# Mutating a Minibinder Against an Anti-Sigma Factor

The target was an anti-sigma factor from Myxococcota.

Target sequence: MNTPRFGKSSALLLTALTLSACANRYHVDAEAPNYAAQADLAVRVNKTEQRELTMHIDHLAPPSRIDPALKAYAVWIFVPGHGSAKLGMLDYDADDRTGEIVATAGYEKFEVVVTLEADPSTPVPSDRVVLRKVVGKG

Starting binder sequence: QSFLERLLKIVKKLHRIVINALQEMQFELQQIVKRMGRDSKRAKEMLRILNKITERAERIFRKIIEILEELIEEEQ

Here is the predicted structure of the unmutated complex.
């Protein structure tokens, strides 16, 4: 490693990466029963310190294949000391077996949780967690 | 900076403020639902409405922002 060139070029790269690192990226493997699913999660800090969340999940089985009563995947945030809020439903594509969501979280630290739901309009998360990831630092 | 760019900045700020407020309301109402258990039917219905409002607000803001960004691009 060339310290003088690394110092200058790496400082510019680290500065650029630091600016890009306002978007933290996560790769998350699913839990039972949908073990094959893999999620890419990008979280951006905006000027009001809210988190903009983009999630794309691959290899996502249709809910009815897991259990005939299941209809949808829902996405929530859990914030320690506050509780949970629904971000919405995954935009599920049965042909590609993918799910997508873009949403806003108003907190620096939160857990993103994806659940399987029999009632897509449910106001509370089920116990059937597909994946979860703690986002933020500290 | 153009009028459209100033408007976009204002709309993005409102988007973040409104969604944060709706999520805080969801937190409070979810605690009520959790505490009330079987007696939570009306609270659950209110939370269901609030979830819909939050989802609709998110879609509306994203659409407005998308349109403004397109208009700004065309203006340049």
């Amino acid at each position: 490693m060339n310290t003088p060139r690394f110092g200058k070029s790496s400082a510019l790269l680290l500065t650029a990466l630091t600016l890009s690192a306002c978007a933290n990226r996560y790769h998350v493997d699913a839990e039972a029963p949908n073990y094959a699913a893999q999620a890419d999660l990008a979280v951006r800090v905006n000027k009001t310190e809210q988190r903009e969340l983009t999630m794309h999940i691959d290899h996502l089985a249709p809910p009815s294949r897991i259990d005939p009563a299941l209809k949808a995947y829902a996405v929530w945030i859990f914030v320690p000391g506050h509780g949970s809020a629904k971000l919405g439903m995954l935009d599920y594509d049965a042909d590609d077996r993918t799910g997508e969501i873009v949403a806003t979280a108003g907190y620096e630290k939160f857990e993103v949780v994806v659940t399987l739901e029999a009632d897509p309009s449910t106001p509370v998360p089920s116990d059937r967690v597909v994946l979860r990831k703690v986002v933020g630092k500290g | 900076q153009s009028f459209l760019e100033r408007l976009l900045k204002i709309v993005k700020k409102l988007h973040r403020i409104v969604i944060n407020a709706l999520q805080e309301m969801q937190f409070e109402l979810q605690q009520i639902v959790k505490r009330m258990g079987r007696d939570s039917k009306r609270a659950k219905e209110m939370l269901r409405i609030l979830n819909k409002i939050t989802e609709r607000a998110e879609r509306i803001f994203r659409k407005i922002i998308e349109i403004l960004e397109e208009l700004i691009e065309e203006e340049q």

All structures and binding outcomes described here came from computation, and none was measured experimentally.

## Glu58Leu

Glu58Leu gave a poorer predicted binder than the starting sequence. Glu58, in the binder's second helix, had packed against target Ala103 and Thr104 and hydrogen-bonded to both the backbone and side chain of Thr104. With leucine, no reliable binding arrangement emerged. A hydrocarbon side chain cannot make those bonds, which probably explained the setback. The starting sequence remained the parent.

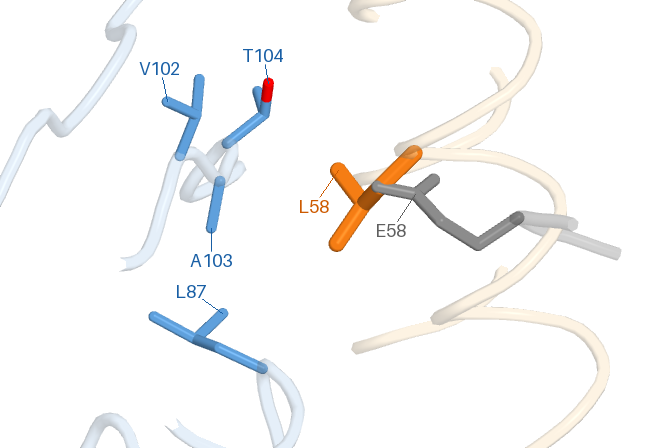
Glu58Leu beside target Val102, Ala103 and Thr104, with the old side chain in gray, the new one in orange and target residues in blue. The close-ups each come from a single predicted structure, whose polar contacts are dashed; a bond that most other predictions lack is treated as absent in the text.

## Arg16Glu + Ile19Leu + Arg48Lys + Glu55Asp

This design came out behind in the prediction. In the parent sequence, Arg16 had grazed target Thr48 and Gln50, Ile19 had rested on target Thr104, and Glu55 on target Gly88. Binder Arg48 had formed a salt bridge with target Asp119 and hydrogen bonds with target Ser121. The mutant could not be placed with confidence, and no single mutation could be blamed. None was kept.

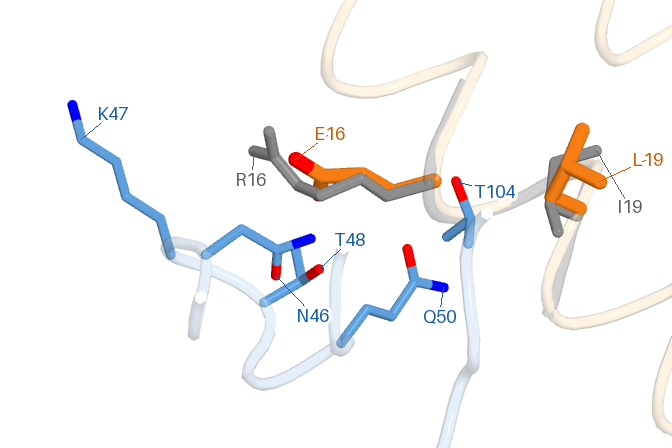
Arg16Glu and Ile19Leu near target Thr48, Gln50 and Thr104, with the variant laid onto the earlier design's pose.

## Leu7Ile

Leu7Ile left predicted binding essentially unchanged. Neither side chain at this early position in the first helix made lasting contact with the target, so exchanging one hydrophobic isomer for another had little to disturb. Leu7 stayed.

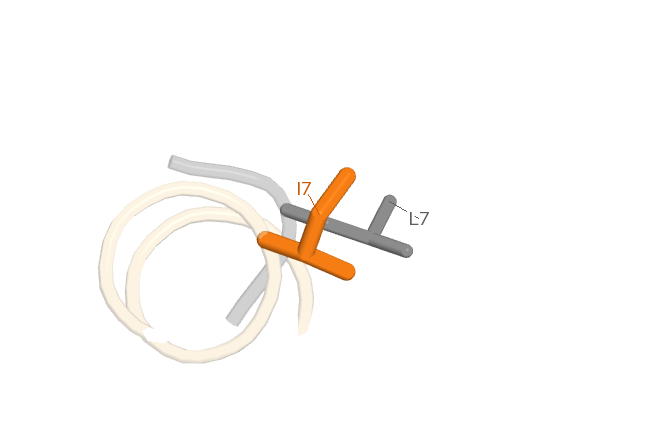
Leu7Ile, with no target residue close enough to be drawn.

## Gln31Tyr

The predicted effect of Gln31Tyr was neutral. Gln31, in the first helix, had only brushed target His82 and Gly83, and the larger aromatic ring found no steady partner. That marginal contact apparently contributed little, and the parent sequence was retained.

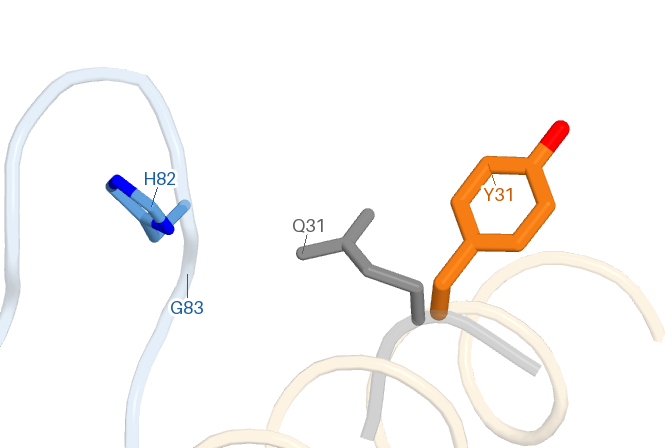
Gln31Tyr near target His82 and Gly83.

## Glu58Asp

Glu58Asp produced a better predicted binder. Aspartate preserved the hydrogen bonds to the backbone and side chain of target Thr104 and still packed against it, though no longer against Ala103. Binder Glu55 also gained packing on target Leu87.

Together with the leucine result, this suggested that the site favored a hydrogen-bond acceptor on a short side chain. Aspartate has one methylene fewer than glutamate and may have given up less flexibility to make the same bonds. This design became the parent sequence.

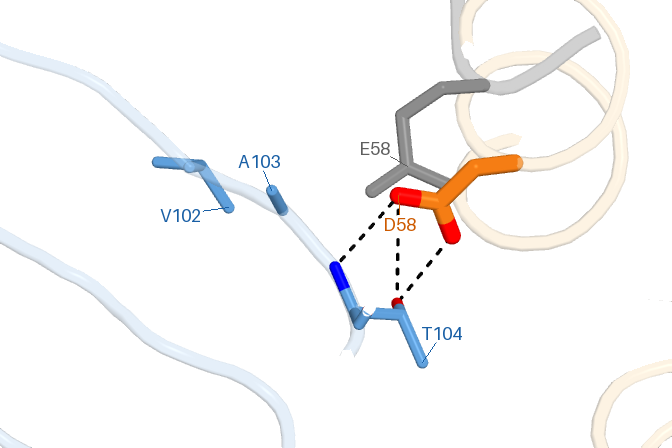
Glu58Asp beside target Val102, Ala103 and Thr104.

## Ile32Glu

With Ile32Glu, the design came out ahead in the prediction. Neither residue at this first-helix position touched the target consistently, and although binder Asp58 gained packing on target Ala103, the contacts offered no clear explanation. Glutamate may have suited the helix surface or the binder's overall charge better. The mutation was carried forward.

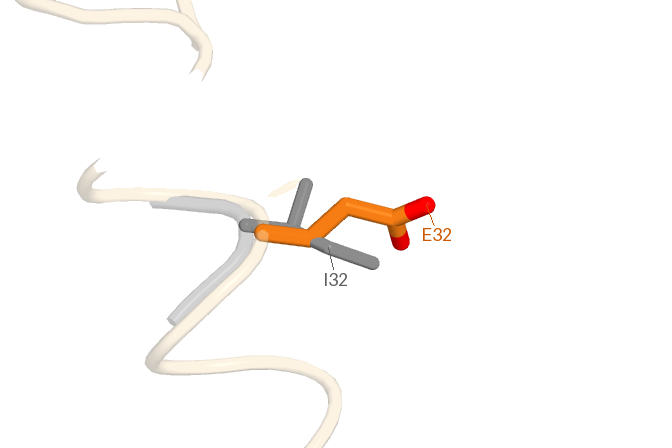
Ile32Glu, with no target residue near enough to appear.

## Phe27Ile

The predicted effect of Phe27Ile was positive. Phe27, in the first helix, had lain against target Val79, His82, Gly83, Ser84, Ala85 and Tyr107. Isoleucine covered the same patch except for Ala85. The backbone of binder Glu24 gained a hydrogen bond to target Tyr107, and binder Lys12 formed a salt bridge with target Glu49. Meanwhile, binder Glu24 lost its bond to target His82, and binder Asp58 its packing on target Ala103.

The smaller, branched side chain may have let the helix settle more comfortably while preserving hydrophobic contact. Ile27 joined the parent sequence.

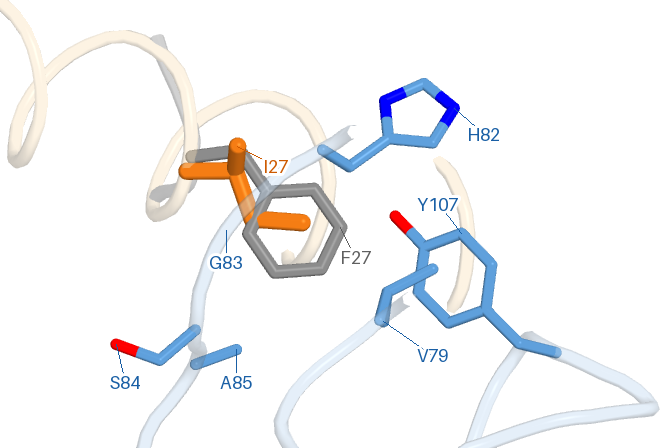
Phe27Ile against target Val79, His82, Gly83, Ser84, Ala85 and Tyr107.

## Glu24Pro

Glu24Pro came out level with the parent sequence in the prediction. Glu24 had packed on and hydrogen-bonded to target Tyr107, whereas proline scarcely reached it. Binder Asn20 also lost its hold on target Gly106, while binder Gln31 gained packing on target His82. Proline usually strains a helix, and the contacts did not explain why it was tolerated. It was not adopted.

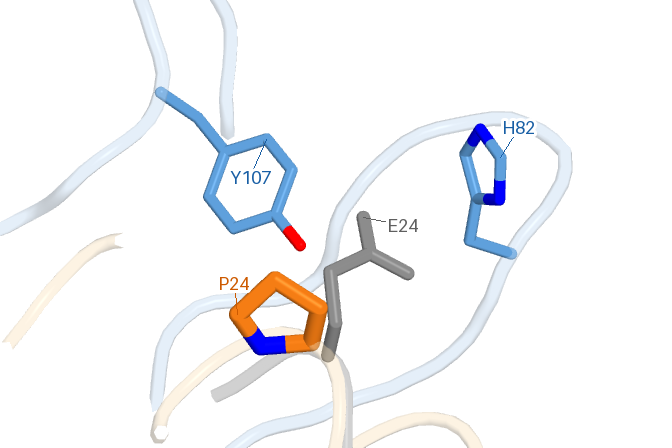
Glu24Pro near target His82 and Tyr107.

## Arg16Lys + Leu47Tyr + Glu55Leu + Arg62Lys

This combination was a far poorer predicted binder, despite several new contacts. Binder Lys16 left target Arg51 and formed a salt bridge with target Glu49. Binder Tyr47 kept the packing on target Pro123 and added a hydrogen bond to the backbone of target Lys86. Binder Lys62 exchanged arginine's backbone bond to target Val102 for a salt bridge with Glu52 and a hydrogen bond to Thr104 on the target.

Against these gains, binder Leu55 only grazed target Leu87, where glutamate had packed on both Leu87 and Gly88. Binder His15 lost contact with target Thr104, and binder Lys12 lost its salt bridge. These losses may have outweighed the gains, but the mutations' separate effects were unresolved. The parent sequence stood.

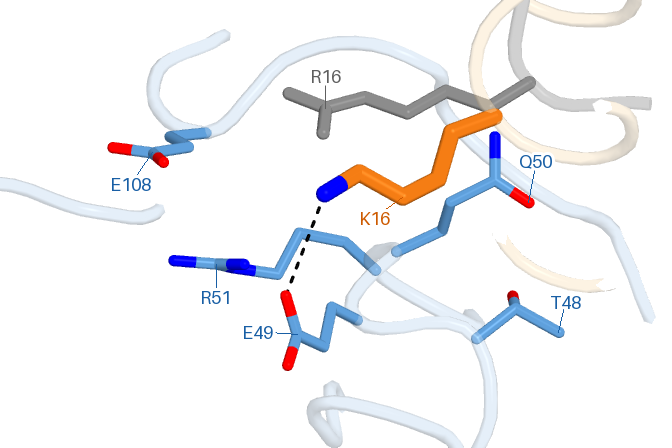
Arg16Lys among target Thr48, Glu49, Gln50, Arg51 and Glu108.

## Arg16Lys

On its own, Arg16Lys made no appreciable difference to predicted binding. Arg16 had lain against the like-charged target Arg51. Lysine avoided that pairing but only skimmed target Thr48 and Glu49, and binder Lys12 lost its salt bridge to Glu49. The result suggested that the preceding design had suffered from its other mutations or their combination. Arg16 remained for the next design.

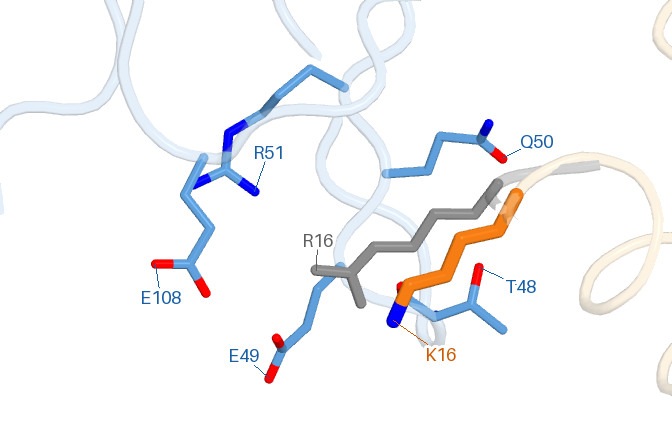
Arg16Lys alone, near target Thr48, Glu49, Gln50 and Arg51.

## Lys12Glu

Reversing a charge with Lys12Glu had a neutral predicted effect. The salt bridge to target Glu49 disappeared, and glutamate made only glancing contact with target Lys47 and Thr48. Binder Asn20 shifted its hydrogen bond from target Gly106 to Gln50, and binder His15 lost its bond to target Thr104. This end of the interface appeared able to rearrange at little cost. The mutation was set aside.

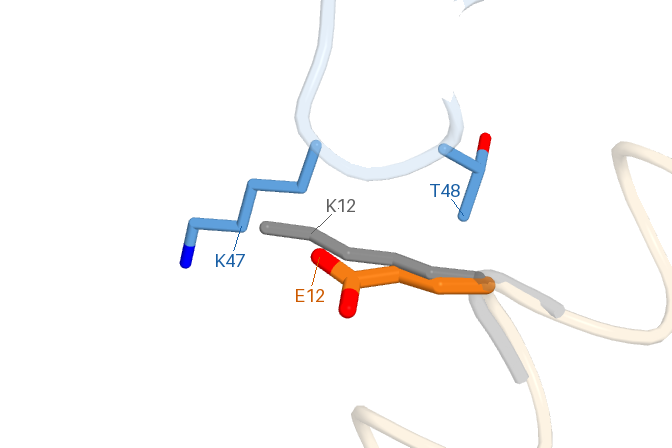
Lys12Glu near target Lys47 and Thr48, with the old binder laid onto the new pose.

## Leu47Ala

Leu47Ala was neither a better nor a poorer predicted binder. From the second helix, alanine still packed on target Pro123, as leucine had, and binder Glu24 regained its hydrogen bond to target His82. A methyl group seemed sufficient against the proline ring. The parent sequence kept leucine.

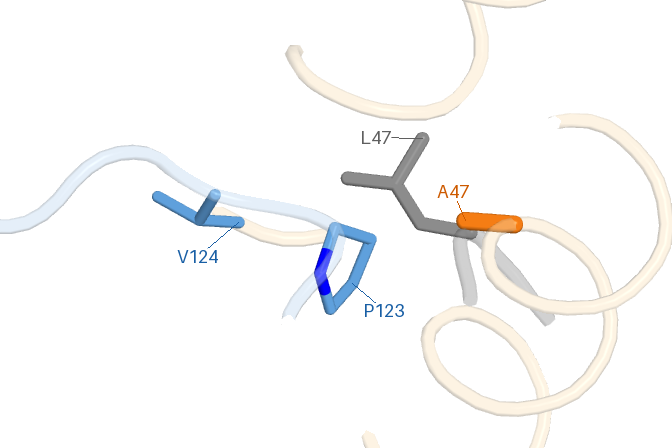
Leu47Ala beside target Pro123 and Val124.

## Arg48Lys

The prediction for Arg48Lys roughly matched that for the parent sequence. Lysine gave up arginine's salt bridge to target Asp119 and hydrogen bonds to target Ser121, and packed on target Pro123 instead. Those polar contacts had looked important but appeared dispensable, perhaps because water competes well for such groups on a surface loop. Arg48 was retained.

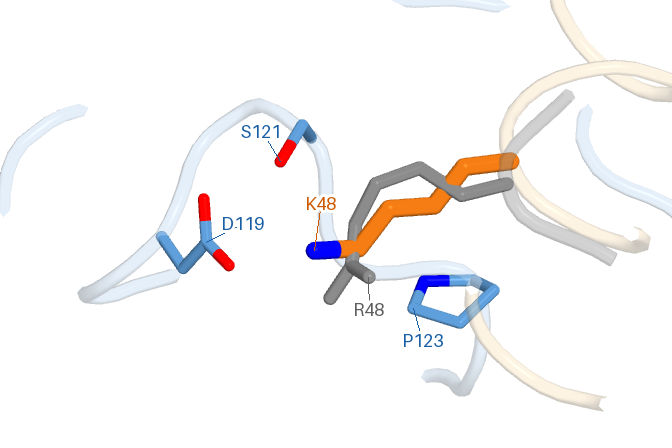
Arg48Lys near target Asp119, Ser121 and Pro123.

## Ile19Asn

Ile19Asn had a negative predicted effect. Both residues packed from the first helix onto target Thr104, but with asparagine, binder His15 lost its hydrogen bond to that threonine and binder Lys12 lost its salt bridge. Similar losses had been tolerated with Lys12Glu, so the likelier cause was a polar amide replacing hydrophobic packing, possibly compounded by asparagine's low helix propensity. Ile19 stayed.

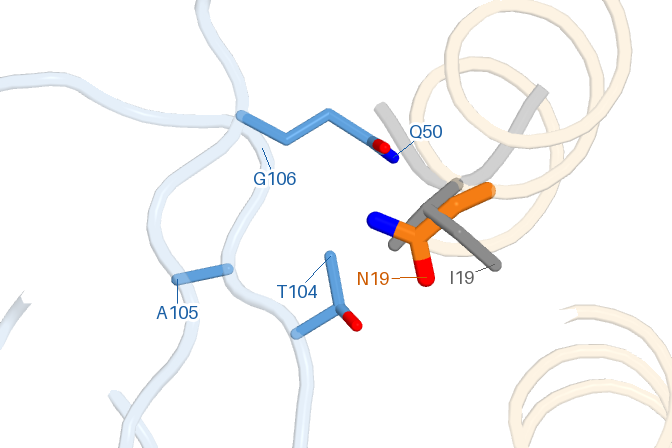
Ile19Asn near target Gln50, Thr104, Ala105 and Gly106.

## Gln23Ala + Ile27Leu + Arg48Phe + Asn51Ile

This design fell far behind in the prediction, and no dependable complex emerged. Binder Gln23 had packed on target Ala85 and hydrogen-bonded to the backbone of target Thr104 and Gly106, bonds that alanine's side chain cannot make. The other mutations reshaped binder Ile27 beside target Tyr107, removed the charge facing target Asp119, and replaced binder Asn51, which had rested on target Lys86. Losing the glutamine's bonds was a plausible cause, but it was not tested alone. All four mutations were discarded.

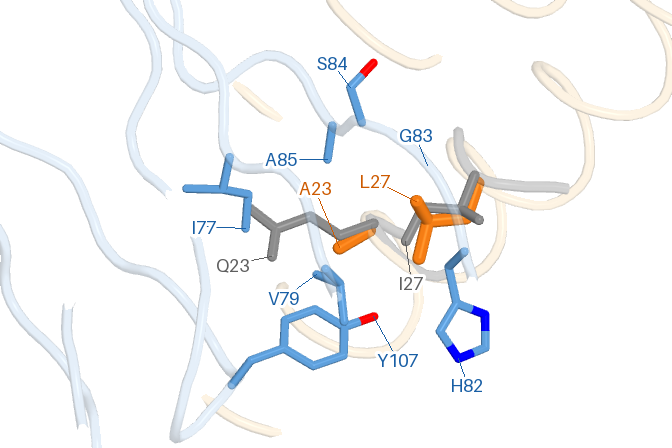
Ile27Leu and Gln23Ala near target Val79, His82, Ser84, Ala85 and Tyr107.

## Lys12Gln + Arg16Lys + Leu50Val + Ile72Val

Together, these mutations yielded a better predicted binder. Binder Gln12 packed on target Lys47 instead of pairing with Glu49. Binder Lys16 left target Arg51, packed on target Thr48 and Gln50, and hydrogen-bonded to the Thr48 backbone. Binder Asn20 moved from target Gly106 to Gln50, and binder Glu24 engaged target His82. Positions 50 and 72, in the second helix, had no steady target contact before or after.

Arg16Lys alone had been neutral, so the gain presumably needed at least one of the other mutations, though none could be credited individually. The whole set entered the parent sequence.

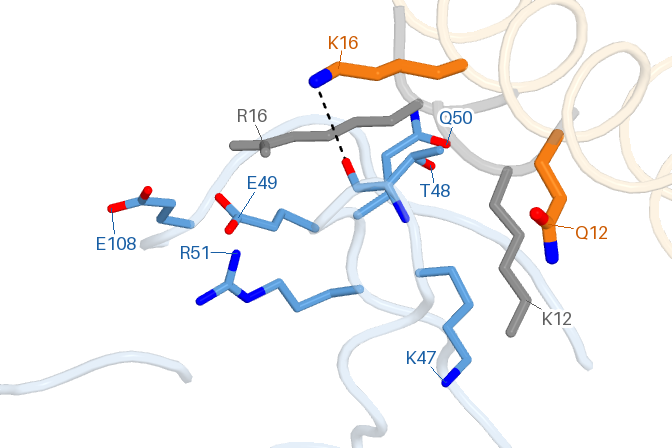
Arg16Lys and Lys12Gln near target Lys47, Thr48, Glu49, Gln50 and Arg51.

## Lys63Glu

Lys63Glu brought no clear change in predicted binding. Neither residue at this second-helix position engaged the target. Binder Gln30 gained a hydrogen bond to the backbone of target Pro123, while binder Gln23 lost packing on target Tyr107. Unlike Ile32Glu, this added negative charge gave no benefit, and it was not kept.

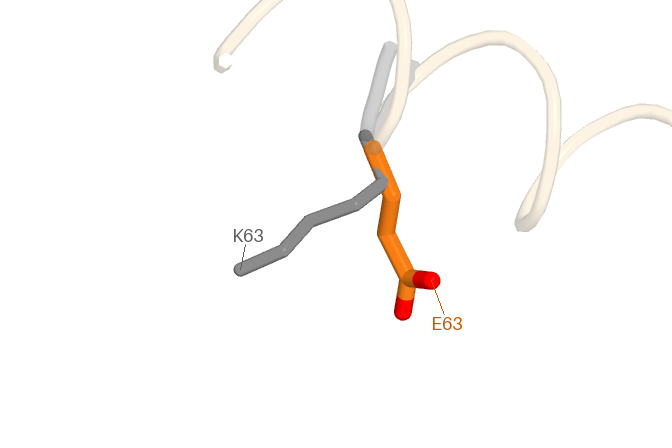
Lys63Glu, with no target residue within drawing range.

## The final design and the target's preferences

The best design carried Lys12Gln + Arg16Lys + Phe27Ile + Ile32Glu + Leu50Val + Glu58Asp + Ile72Val. It was a far better predicted binder than the starting sequence, with a confidently modelled interface.

Final binder sequence: QSFLERLLKIVQKLHKIVINALQEMQIELQQEVKRMGRDSKRAKEMLRIVNKITERADRIFRKIIEILEELVEEEQ

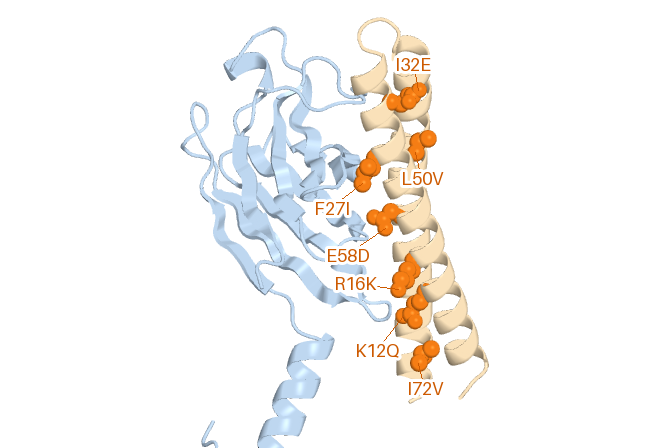
The whole final complex, with the target in pale blue, the binder in pale orange and side chains that differ from the start as orange spheres.

The predictions favored a binder that met target Thr104 with both polar and hydrophobic groups: a short hydrogen-bond acceptor, aspartate, at position 58 and isoleucine at position 19. Against the target patch of His82, Gly83, Ser84 and Tyr107, they preferred isoleucine to phenylalanine at binder position 27. Binder Gln23, Gln26 and Gln30 supplied hydrogen bonds to the target backbone, and binder Glu55 and Arg62 lay against target Gly88 and Val102. These residues seemed worth preserving, although none was mutated alone.

Binder positions 12, 16, 24, 31, 47 and 48 each tolerated a substitution, and glutamate at position 32 helped for reasons the contacts did not reveal. The predictions argued against a hydrophobic residue at position 58, a small polar one at position 19, and replacing several central contacts at once. They also gave little reason to pursue salt bridges at the edge of the interface, which could be lost with no clear predicted cost.